An aspartate, set on a strand among nonpolar side chains, marked the site studied on the CENP-V/GFA domain-containing protein of Endocarpon pusillum. The binder was a minibinder of 83 residues with three helices. All structures and outcomes were computed, and experiments might show different effects on binding.

Target sequence: MSSNQQNQDQEQQRAPSPTNQSTNTHENGDTSTSRSDQDEWKQRPPYQIHRSSDSFHAVWNGKCHCGKTRYQLSRDKPLAAKYCHCTTCQRLHGSPFQWAAIFHKTDINFTHGHHDLAWYDPSECTTRHKLPCKVSCAYCRTPIMDEGRNMILLFPTLIEGINSKEGREAFKPECHMFYSRRVVDIKDGVPKWDGINEESKRMDEDGNIIEDEHKKEGGEHEQKRQKT

Starting binder: RRRRRRSSLIDLHFFFIANLEVDYYKKKAKASKSKKDAKIVAEMVELRNALIEIMQSDDDDEDSDARFRRYLRRLEDLLSLLQ

Computed backbone of the complex, before any changes:
């Protein structure tokens, strides 16, 4: 029984596409139609489909590079937008940092390609749908979103019109997170944090810690002093 | 083994996502006044604070990454109880 090489670890690592869950044996019957049609989570946000504009009012449209994955957004501005310089973002995207815009799972409606997505669970390094996970177009591999339990992080460069004045203003990042991990200085005047905003020290654009930047009137997020 | 220098906190982005969920459930538990949810949220907040402390440590402690992953996994397990 020791099968060598594939047991638990490999089984999780191998399937590159969800329609290709080769080690799963649920197909013992002709029960059908694909198992993905019966997966309950695909019937809930963000995968719930709205066919009528009466049930989903689109403000923005996004798509992957090949155009097979397309979606609408019903919120005119994200809940927040940030640049993340952490090494996970750098590796998963092959990029100096990731521009992320936070939305609720109910703010998105896929119009194309929702059956052709690929999931990656970084905690176990598998392709199963286990939250939080990265979701991409299964064909061209464009990253589409990071899926959490209640929120999704979208990548504004997929939004049609993002290069316009209106798009840049709507998705403007509020801060840089993990700026100490940066591979390039970004001198854009946007607040920079050593880790997560409000939970780490502020930094200037050259990467120096700013110790006295810790007061604000809106202190609704300052419930924690990091010093202890 | 681990990269002994500069401990790589390879799940930082996904800790950021988990932290957003903690904030969401803190607000939700206060609004609903659920004592059961409040206990779960309190443990999640303690785990988040411990994770932040690990991130702020600049040492190449061999166990740092393992503790970070273990605490993050526990935090995610607690989050799943609230659904």
């Amino acid at each position: 029984m020791s099968s060598n090489q594939q047991n638990q670890d490999q089984e999780q690592q191998r399937a590159p596409s969800p329609t290709n869950q080769s080690t799963n044996t649920h197909e013992n019957g002709d029960t059908s139609t694909s198992r993905s049609d019966q997966d309950e989570w695909k019937q809930r946000p963000p995968y719930q489909i709205h066919r009528s504009s009466d049930s989903f009012h689109a403000v923005w449209n996004g798509k992957c590079h090949c155009g097979k994955t397309r979606y609408q957004l019903s919120r005119d501005k994200p809940l927040a937008a940030k640049y993340c310089h952490c090494t996970t973002c750098q590796r998963l995207h092959g990029s100096p940092f990731q521009w992320a815009a936070i939305f609720h799972k109910t703010d998105i409606n896929f119009t194309h390609g929702h059956h052709d997505l690929a999931w990656y669970d970084p905690s176990e390094c598998t392709t199963r749908h286990k939250l939080p996970c990265k979701v991409s177009c299964a064909y061209c591999r464009t990253p589409i979103m990071d899926e959490g339990r209640n929120m999704i992080l979208l990548f504004p460069t997929l939004i049609e019109g993002i290069n316009s004045k209106e798009g840049r203003e709507a998705f403007k990042p509020e801060c840089h997170m993990f700026y100490s991990r940066r591979v390039v200085d970004i001198k854009d005047g946007v607040p920079k944090w050593d880790g997560i905003n409000e939970e780490s020290k502020r930094m200037d654009e050259d990467g120096n810690i700013i110790e006295d930047e810790h007061k604000k009137e809106g202190g609704e997020h300052e419930q924690k002093r990091q010093k202890t | 083994r681990r990269r002994r220098r500069r401990s790589s906190l390879i799940d930082l982005h996904f800790f950021f996502i988990a932290n957003l969920e903690v904030d969401y459930y803190k607000k939700k538990a206060k609004a609903s006044k659920s004592k059961k949810d409040a206990k779960i949220v309190a443990e999640m907040v303690e785990l988040r604070n411990a994770l932040i402390e690990i991130m702020q440590s600049d040492d190449d402690d061999e166990d740092s990454d393992a503790r970070f992953r273990r605490y993050l996994r526990r935090l995610e397990d607690l989050l799943s109880l609230l659904q």

The binder's first helix lay across the site. Its H13 hydrogen-bonded to that aspartate, the target's D146, while its F16, I17 and L20 met a hydrophobic patch around the target's I102 and L153. Further along, binder E21 hydrogen-bonded to the target loop carrying R149 and N150. Every replacement was made in the binder, each trial starting from the current lead, the best design up to that point.

The first trial, L12E with Q83V, gave a predicted gain. In the first helix, L12 had rested against the target's C86 and F178; glutamate kept the F178 contact and added a salt bridge to target R181. The terminal valine made no lasting contact. The new charge pair was the likelier source of the gain, although it was not tested alone. Both replacements were carried forward.

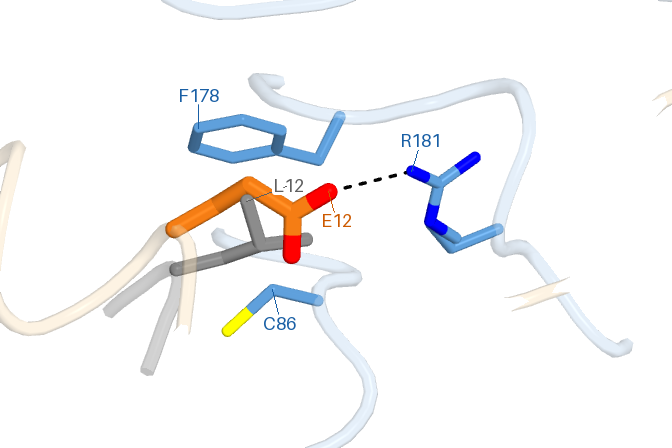
L12E beside target C86, F178 and R181, with the old side chain in gray, the new one in orange and target residues in blue. These views use one predicted model apiece and draw its polar contacts as dashes; the discussion ignores those that don't recur across predictions.

F15Y and Y24R, in the second trial, produced a large predicted loss. In the first helix, F15 had touched the target's I196, and Y24 its N150 and M151. The variant could not be placed reliably on the target. Both replacements made these contacting side chains more polar, which may have suited their partners poorly.

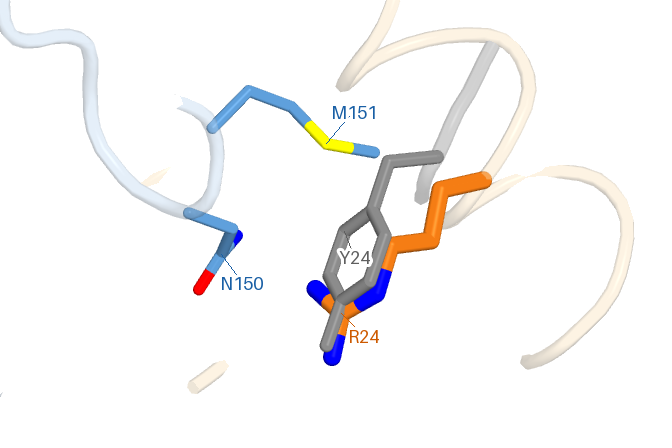
Y24R with target N150 and M151.

The third trial combined F15L, E21L and Y25L, and underperformed in silico. Leucine at 15 only grazed the target's I196. At 21, hydrogen bonds to target N150 and the surrounding backbone gave way to nonpolar contact with I102 and M151, and binder Y25's bond to N150 disappeared. The binder moved, and its H13 lost target D146. Hydrophobic contact apparently did not make up for the missing bonds.

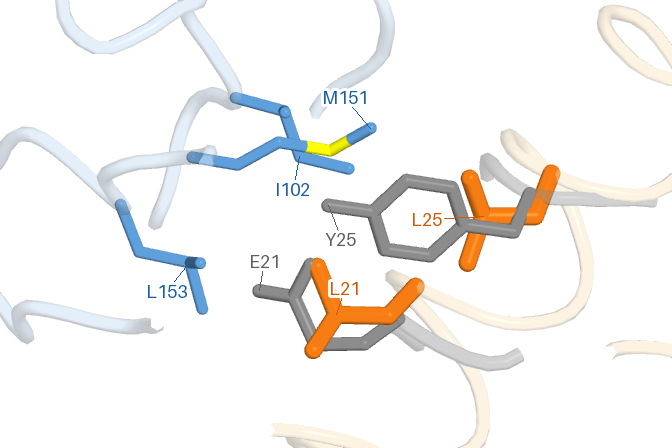
E21L and Y25L near target I102, M151 and L153, with the old binder laid onto the new pose.

With R5Q, D11Q and L79E, the fourth trial was much less likely to bind, by the model. The original residues had only brushed the target, at R181, T88 and R149 respectively. No dependable arrangement of the complex emerged, a result that such faint contacts did not explain.

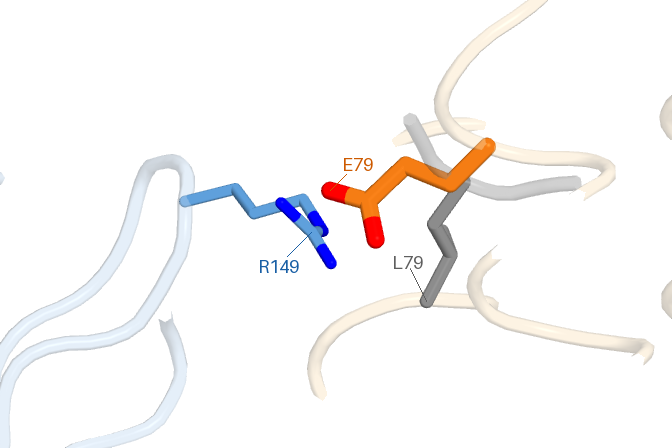
L79E near target R149, with the variant laid onto the earlier design's pose.

L9D, M55E and S80K made up the fifth trial and were computed to be favorable. In the opening loop, L9 had lacked a regular partner, whereas aspartate formed a salt bridge with the target's R91. The other new residues stayed marginal, E55 near target F178 and K80 near R149. A second acid paired with a target arginine plausibly helped, though binder E76 lost its own bridge to R149. All three joined the current lead.

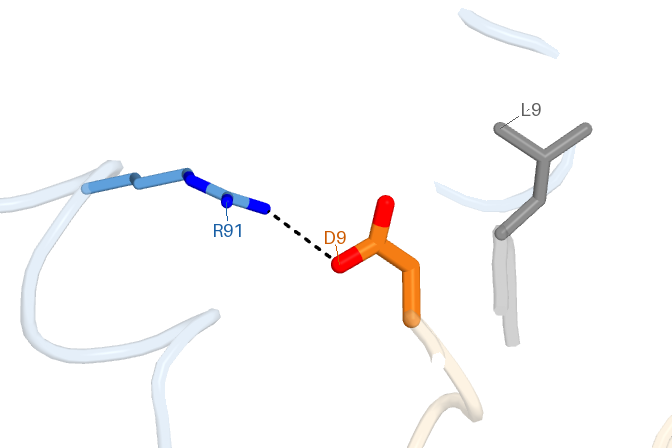
L9D and target R91, with the old binder laid onto the new pose.

In the sixth trial, D11Y and H13M brought a large predicted loss. Binder D11 had been peripheral, but H13 had nestled against the target's C86, T88 and C89 while bonding to D146. The model found no convincing placement for the variant. Methionine cannot donate that hydrogen bond, which offered one explanation.

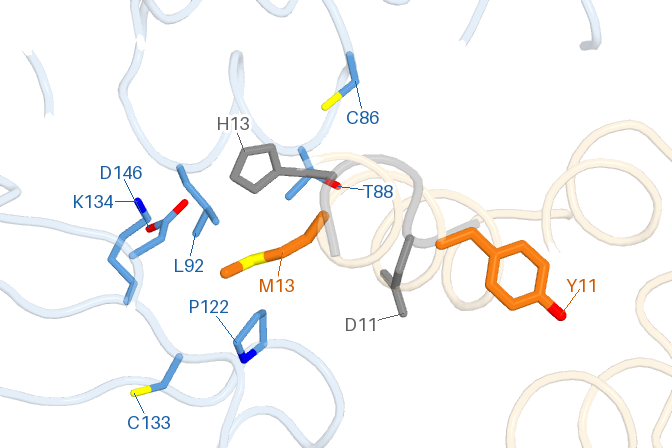
H13M and D11Y with target residues including C86, T88 and D146.

The seventh trial, R5Y, H13G and E76Q, was computed to be strongly unfavorable. Binder R5 and E76 had scarcely reached the target. Glycine at 13 removed both the ring beside the target's cysteines and the donor for its D146, and tends to loosen a helix. Any of these effects could have left the complex as uncertain as it was.

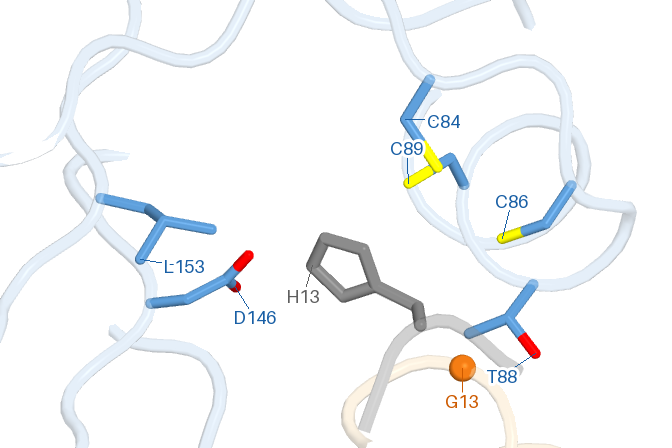
H13G near target C86, T88, C89 and D146, with the variant laid onto the earlier design's pose.

R3Y, R4I and E21K, the eighth trial, underperformed by a wide margin in silico. Binder R3 had no consistent partner, R4 had touched the target's S180, and E21 had bonded to its backbone from R149 to M151. No reliable complex was obtained. Lysine cannot accept hydrogen bonds as a carboxylate does, and would bring positive charge close to target R149.

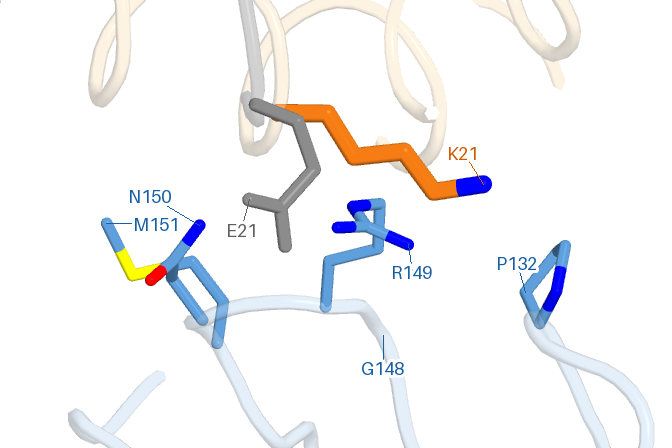
E21K beside target G148 to M151, with the variant laid onto the earlier design's pose.

The ninth trial paired E12Y with Q56W, for a large predicted loss. Tyrosine still met the target's F178 and R181, but a hydrogen bond replaced the salt bridge. In the second helix, tryptophan kept Q56's contact with target S200 while losing its bond to the K201 backbone. Binder H13 also drew away from target C86 and C89. Bulky rings seemed poor substitutes for these polar interactions.

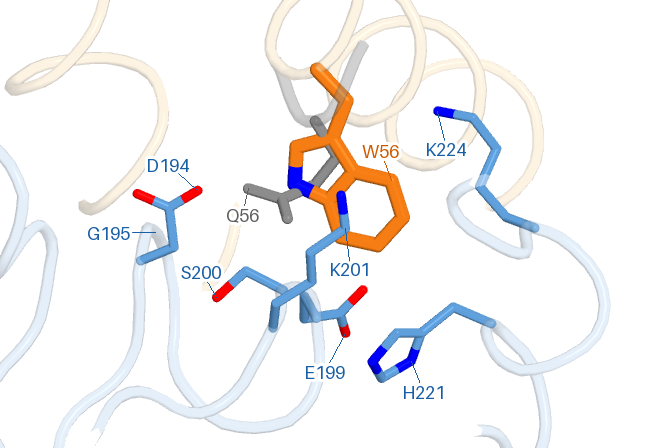
Q56W among target residues including D194, E199, S200 and K201.

F14L, E76D and L82Q left predicted binding about unchanged in the tenth trial. Binder F14 had lain against the target's T88, P122 and P132, whereas leucine reached only S123. Aspartate at 76 formed a salt bridge with target R149, and position 82 stayed free. The binder shifted and its H13 lost target D146, so gains and losses may have cancelled. The current lead was retained.

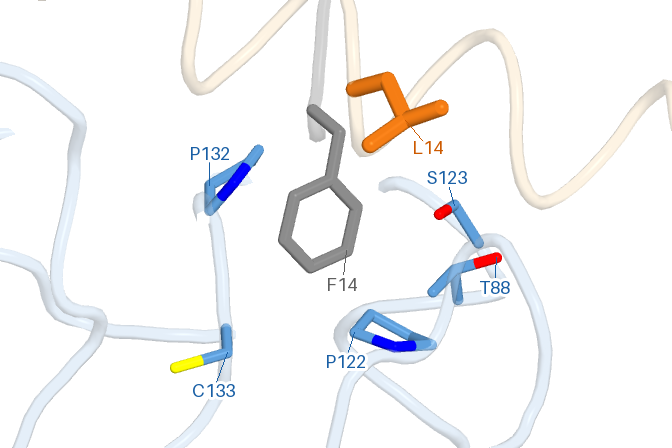
F14L with target T88, P122, S123, P132 and C133.

For the eleventh trial, E12Y, Q56S and L79E were computed to be strongly unfavorable. Tyrosine kept target F178 but not R181, the short serine lost target S200 and K201, and binder D9 parted from target R91. Glutamate at 79 did form a salt bridge with target R149, but this evidently could not offset the losses.

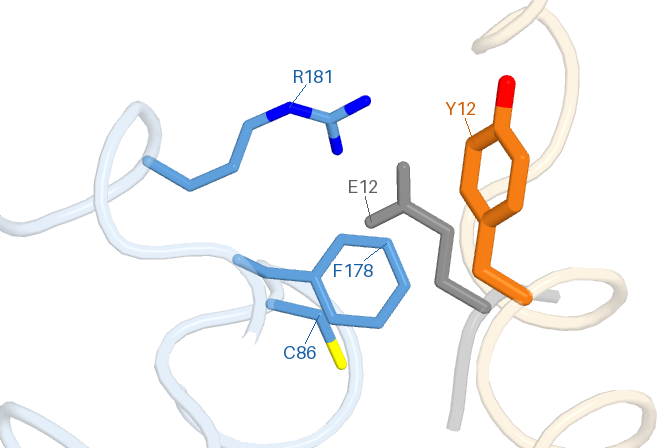
E12Y beside target C86, F178 and R181.

The twelfth trial, R5E with F14T, outperformed the current lead in silico. Position 5 gave up a faint contact with the target's R181, and threonine at 14 only skimmed its S123 and P132. Elsewhere, binder L20 gained target L153, E21 gained M151 and I52 gained I196. A smaller residue at 14 may have let the helix settle, although leucine there had brought no net gain and R5E could have contributed. Both replacements were kept.

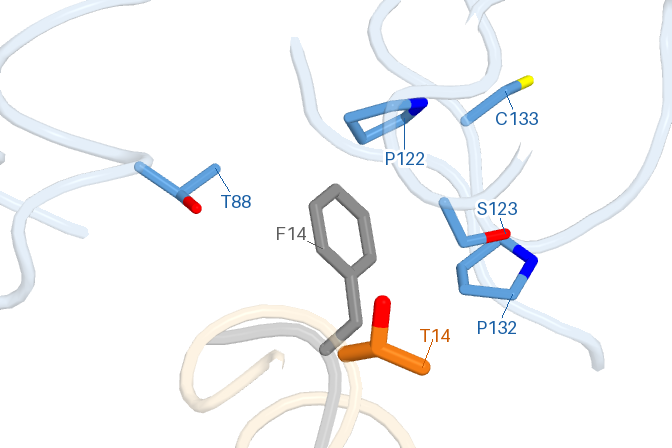
F14T with target T88, P122, S123, P132 and C133.

H13M, I17V and E21D made the thirteenth trial far less likely to bind, by the model. The binder took up a different position. Methionine at 13 found no stable partner, valine at 17 left the target's P132, D146 and L153 for a glancing contact with I196, and aspartate at 21 bonded to target T87. Altering these central residues together seemingly removed what had held the helix in register.

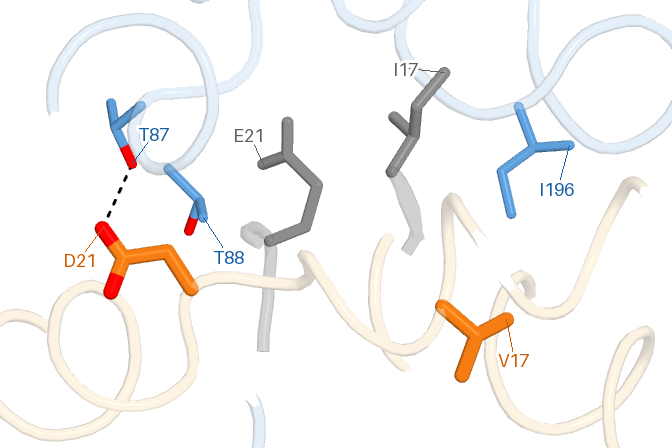
E21D and I17V with target T87, T88 and I196, with the old binder laid onto the new pose.

In the fourteenth trial, E21D and R48K gave a large predicted loss. Binder R48, in the second helix, had made no regular contact, and the variant could not be positioned with any certainty. Suspicion fell on the aspartate, which kept the charge of E21 but had less reach toward the target's loop.

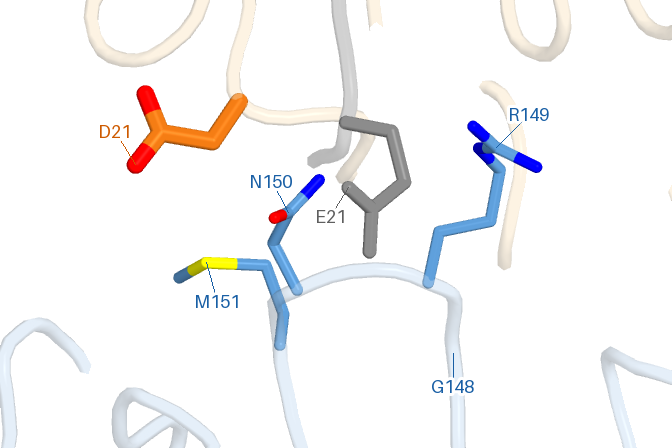
E21D beside target G148 to M151, with the variant laid onto the earlier design's pose.

L20I and Y24F, the fifteenth trial, were computed to be unfavorable. Isoleucine kept the target's I102 and L153 and added M151, while phenylalanine retained Y24's partners, target H104, N150 and M151. However, binder I17 lost target L153, and binder K80 approached the like-charged target R149. These indirect changes may have mattered, since the local contacts did not account for the result.

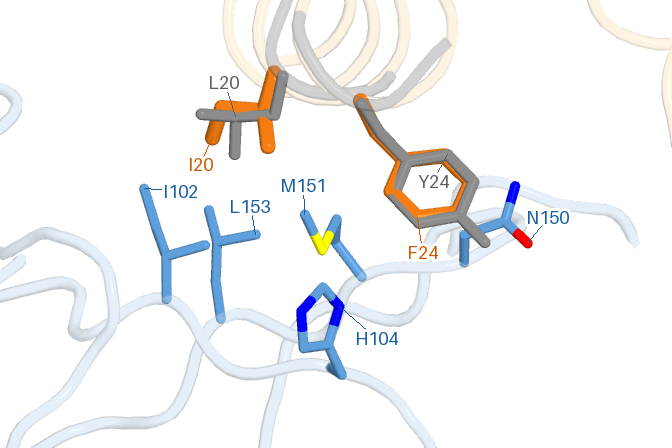
Y24F and L20I with target I102, H104, N150, M151 and L153.

The sixteenth trial, D11Y with E21D, fell far behind in silico. Tyrosine at 11 found no steady partner. Aspartate still bonded to the backbone of the target's R149 and N150, but lost M151 and the N150 side chain. The binder moved, and its I17 and L20 left target L153, suggesting that the shorter acid reached the loop at the expense of the hydrophobic patch.

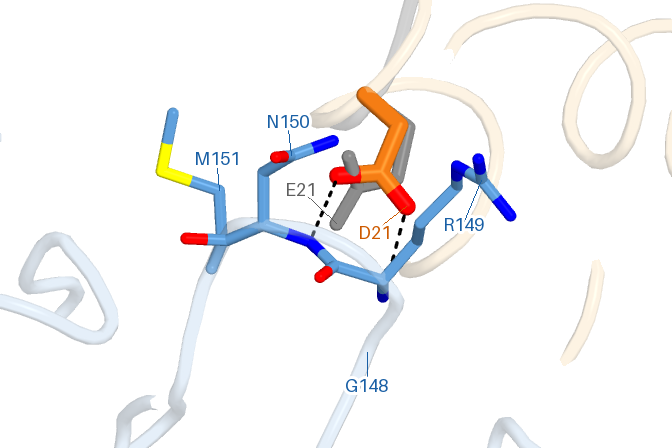
E21D with target G148, R149, N150 and M151.

E55K, L79N and L82Y were computed to be strongly unfavorable in the seventeenth trial. Lysine lost E55's contact with the target's F178. The binder's backbone at 79 and 82 no longer bonded to target R149, although asparagine still touched it. The binder shifted, again withdrawing its I17 and L20 from target L153, so these outlying positions may have helped to seat the first helix.

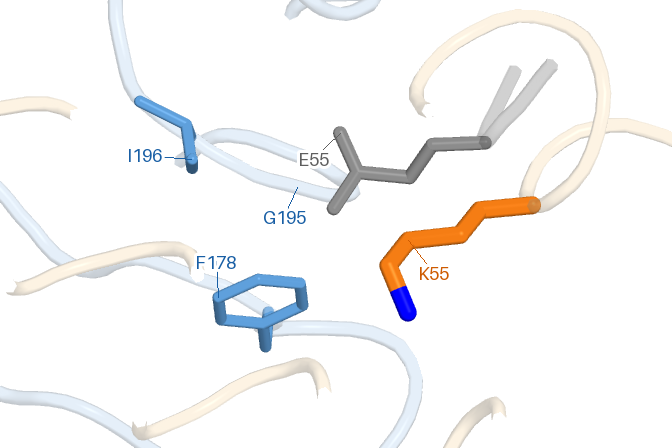
E55K near target F178, G195 and I196.

In the eighteenth trial, R1M and E21D led to a large predicted loss. Position 1 lay free before and after. Aspartate at 21 abandoned the target's loop for its T87 and R91, with the binder in a different orientation. Because the other replacement was away from the interface, this pointed strongly, though not conclusively, to the length of the acid.

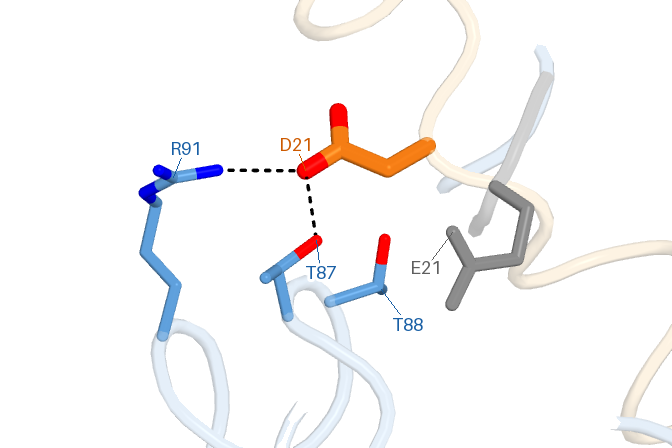
E21D with target T87, T88 and R91, with the old binder laid onto the new pose.

The best design overall came from the twelfth trial and carried R5E, L9D, L12E, F14T, M55E, S80K and Q83V. It was far more likely to bind than the starting design, by the model, and its interface was predicted with confidence.

Final binder: RRRRERSSDIDEHTFFIANLEVDYYKKKAKASKSKKDAKIVAEMVELRNALIEIEQSDDDDEDSDARFRRYLRRLEDLLKLLV

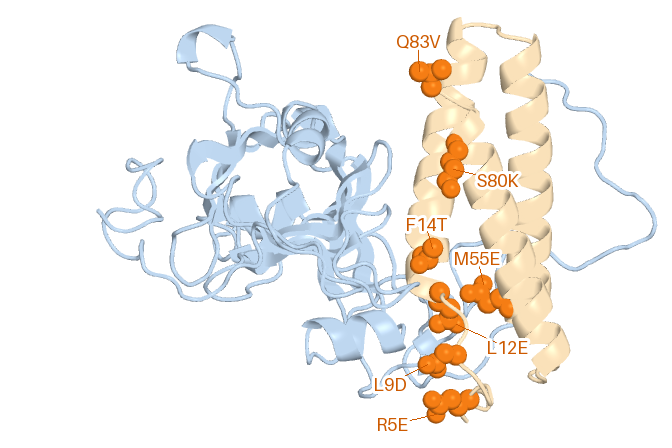
The whole final complex, with the target in pale blue, the binder in pale orange and side chains that differ from the start as orange spheres.

For this target, the predictions favored a first helix with polar anchors flanking a hydrophobic center. Binder H13 supplied a hydrogen bond to target D146, and binder E21 a carboxylate long enough to engage the loop from R149 to M151. Between them, binder F16, I17 and L20 covered the patch around target I102 and L153. The predictions also favored an acid at 12 facing target R181, and retention of the aromatic F15, Y24 and Y25, while position 14 tolerated a small side chain. Support came from binder E55 against target F178, Q56 bonding to target D194 and K201, and the backbone of L79 and L82 bonding to target R149.

The changes to avoid, on these predictions, were shortening, neutralizing or reversing the acid at 21, removing the histidine at 13, placing tyrosine at 12, and drawing I17 and L20 away from target L153. Since every trial combined replacements, each of these preferences remained an inference rather than an isolated effect.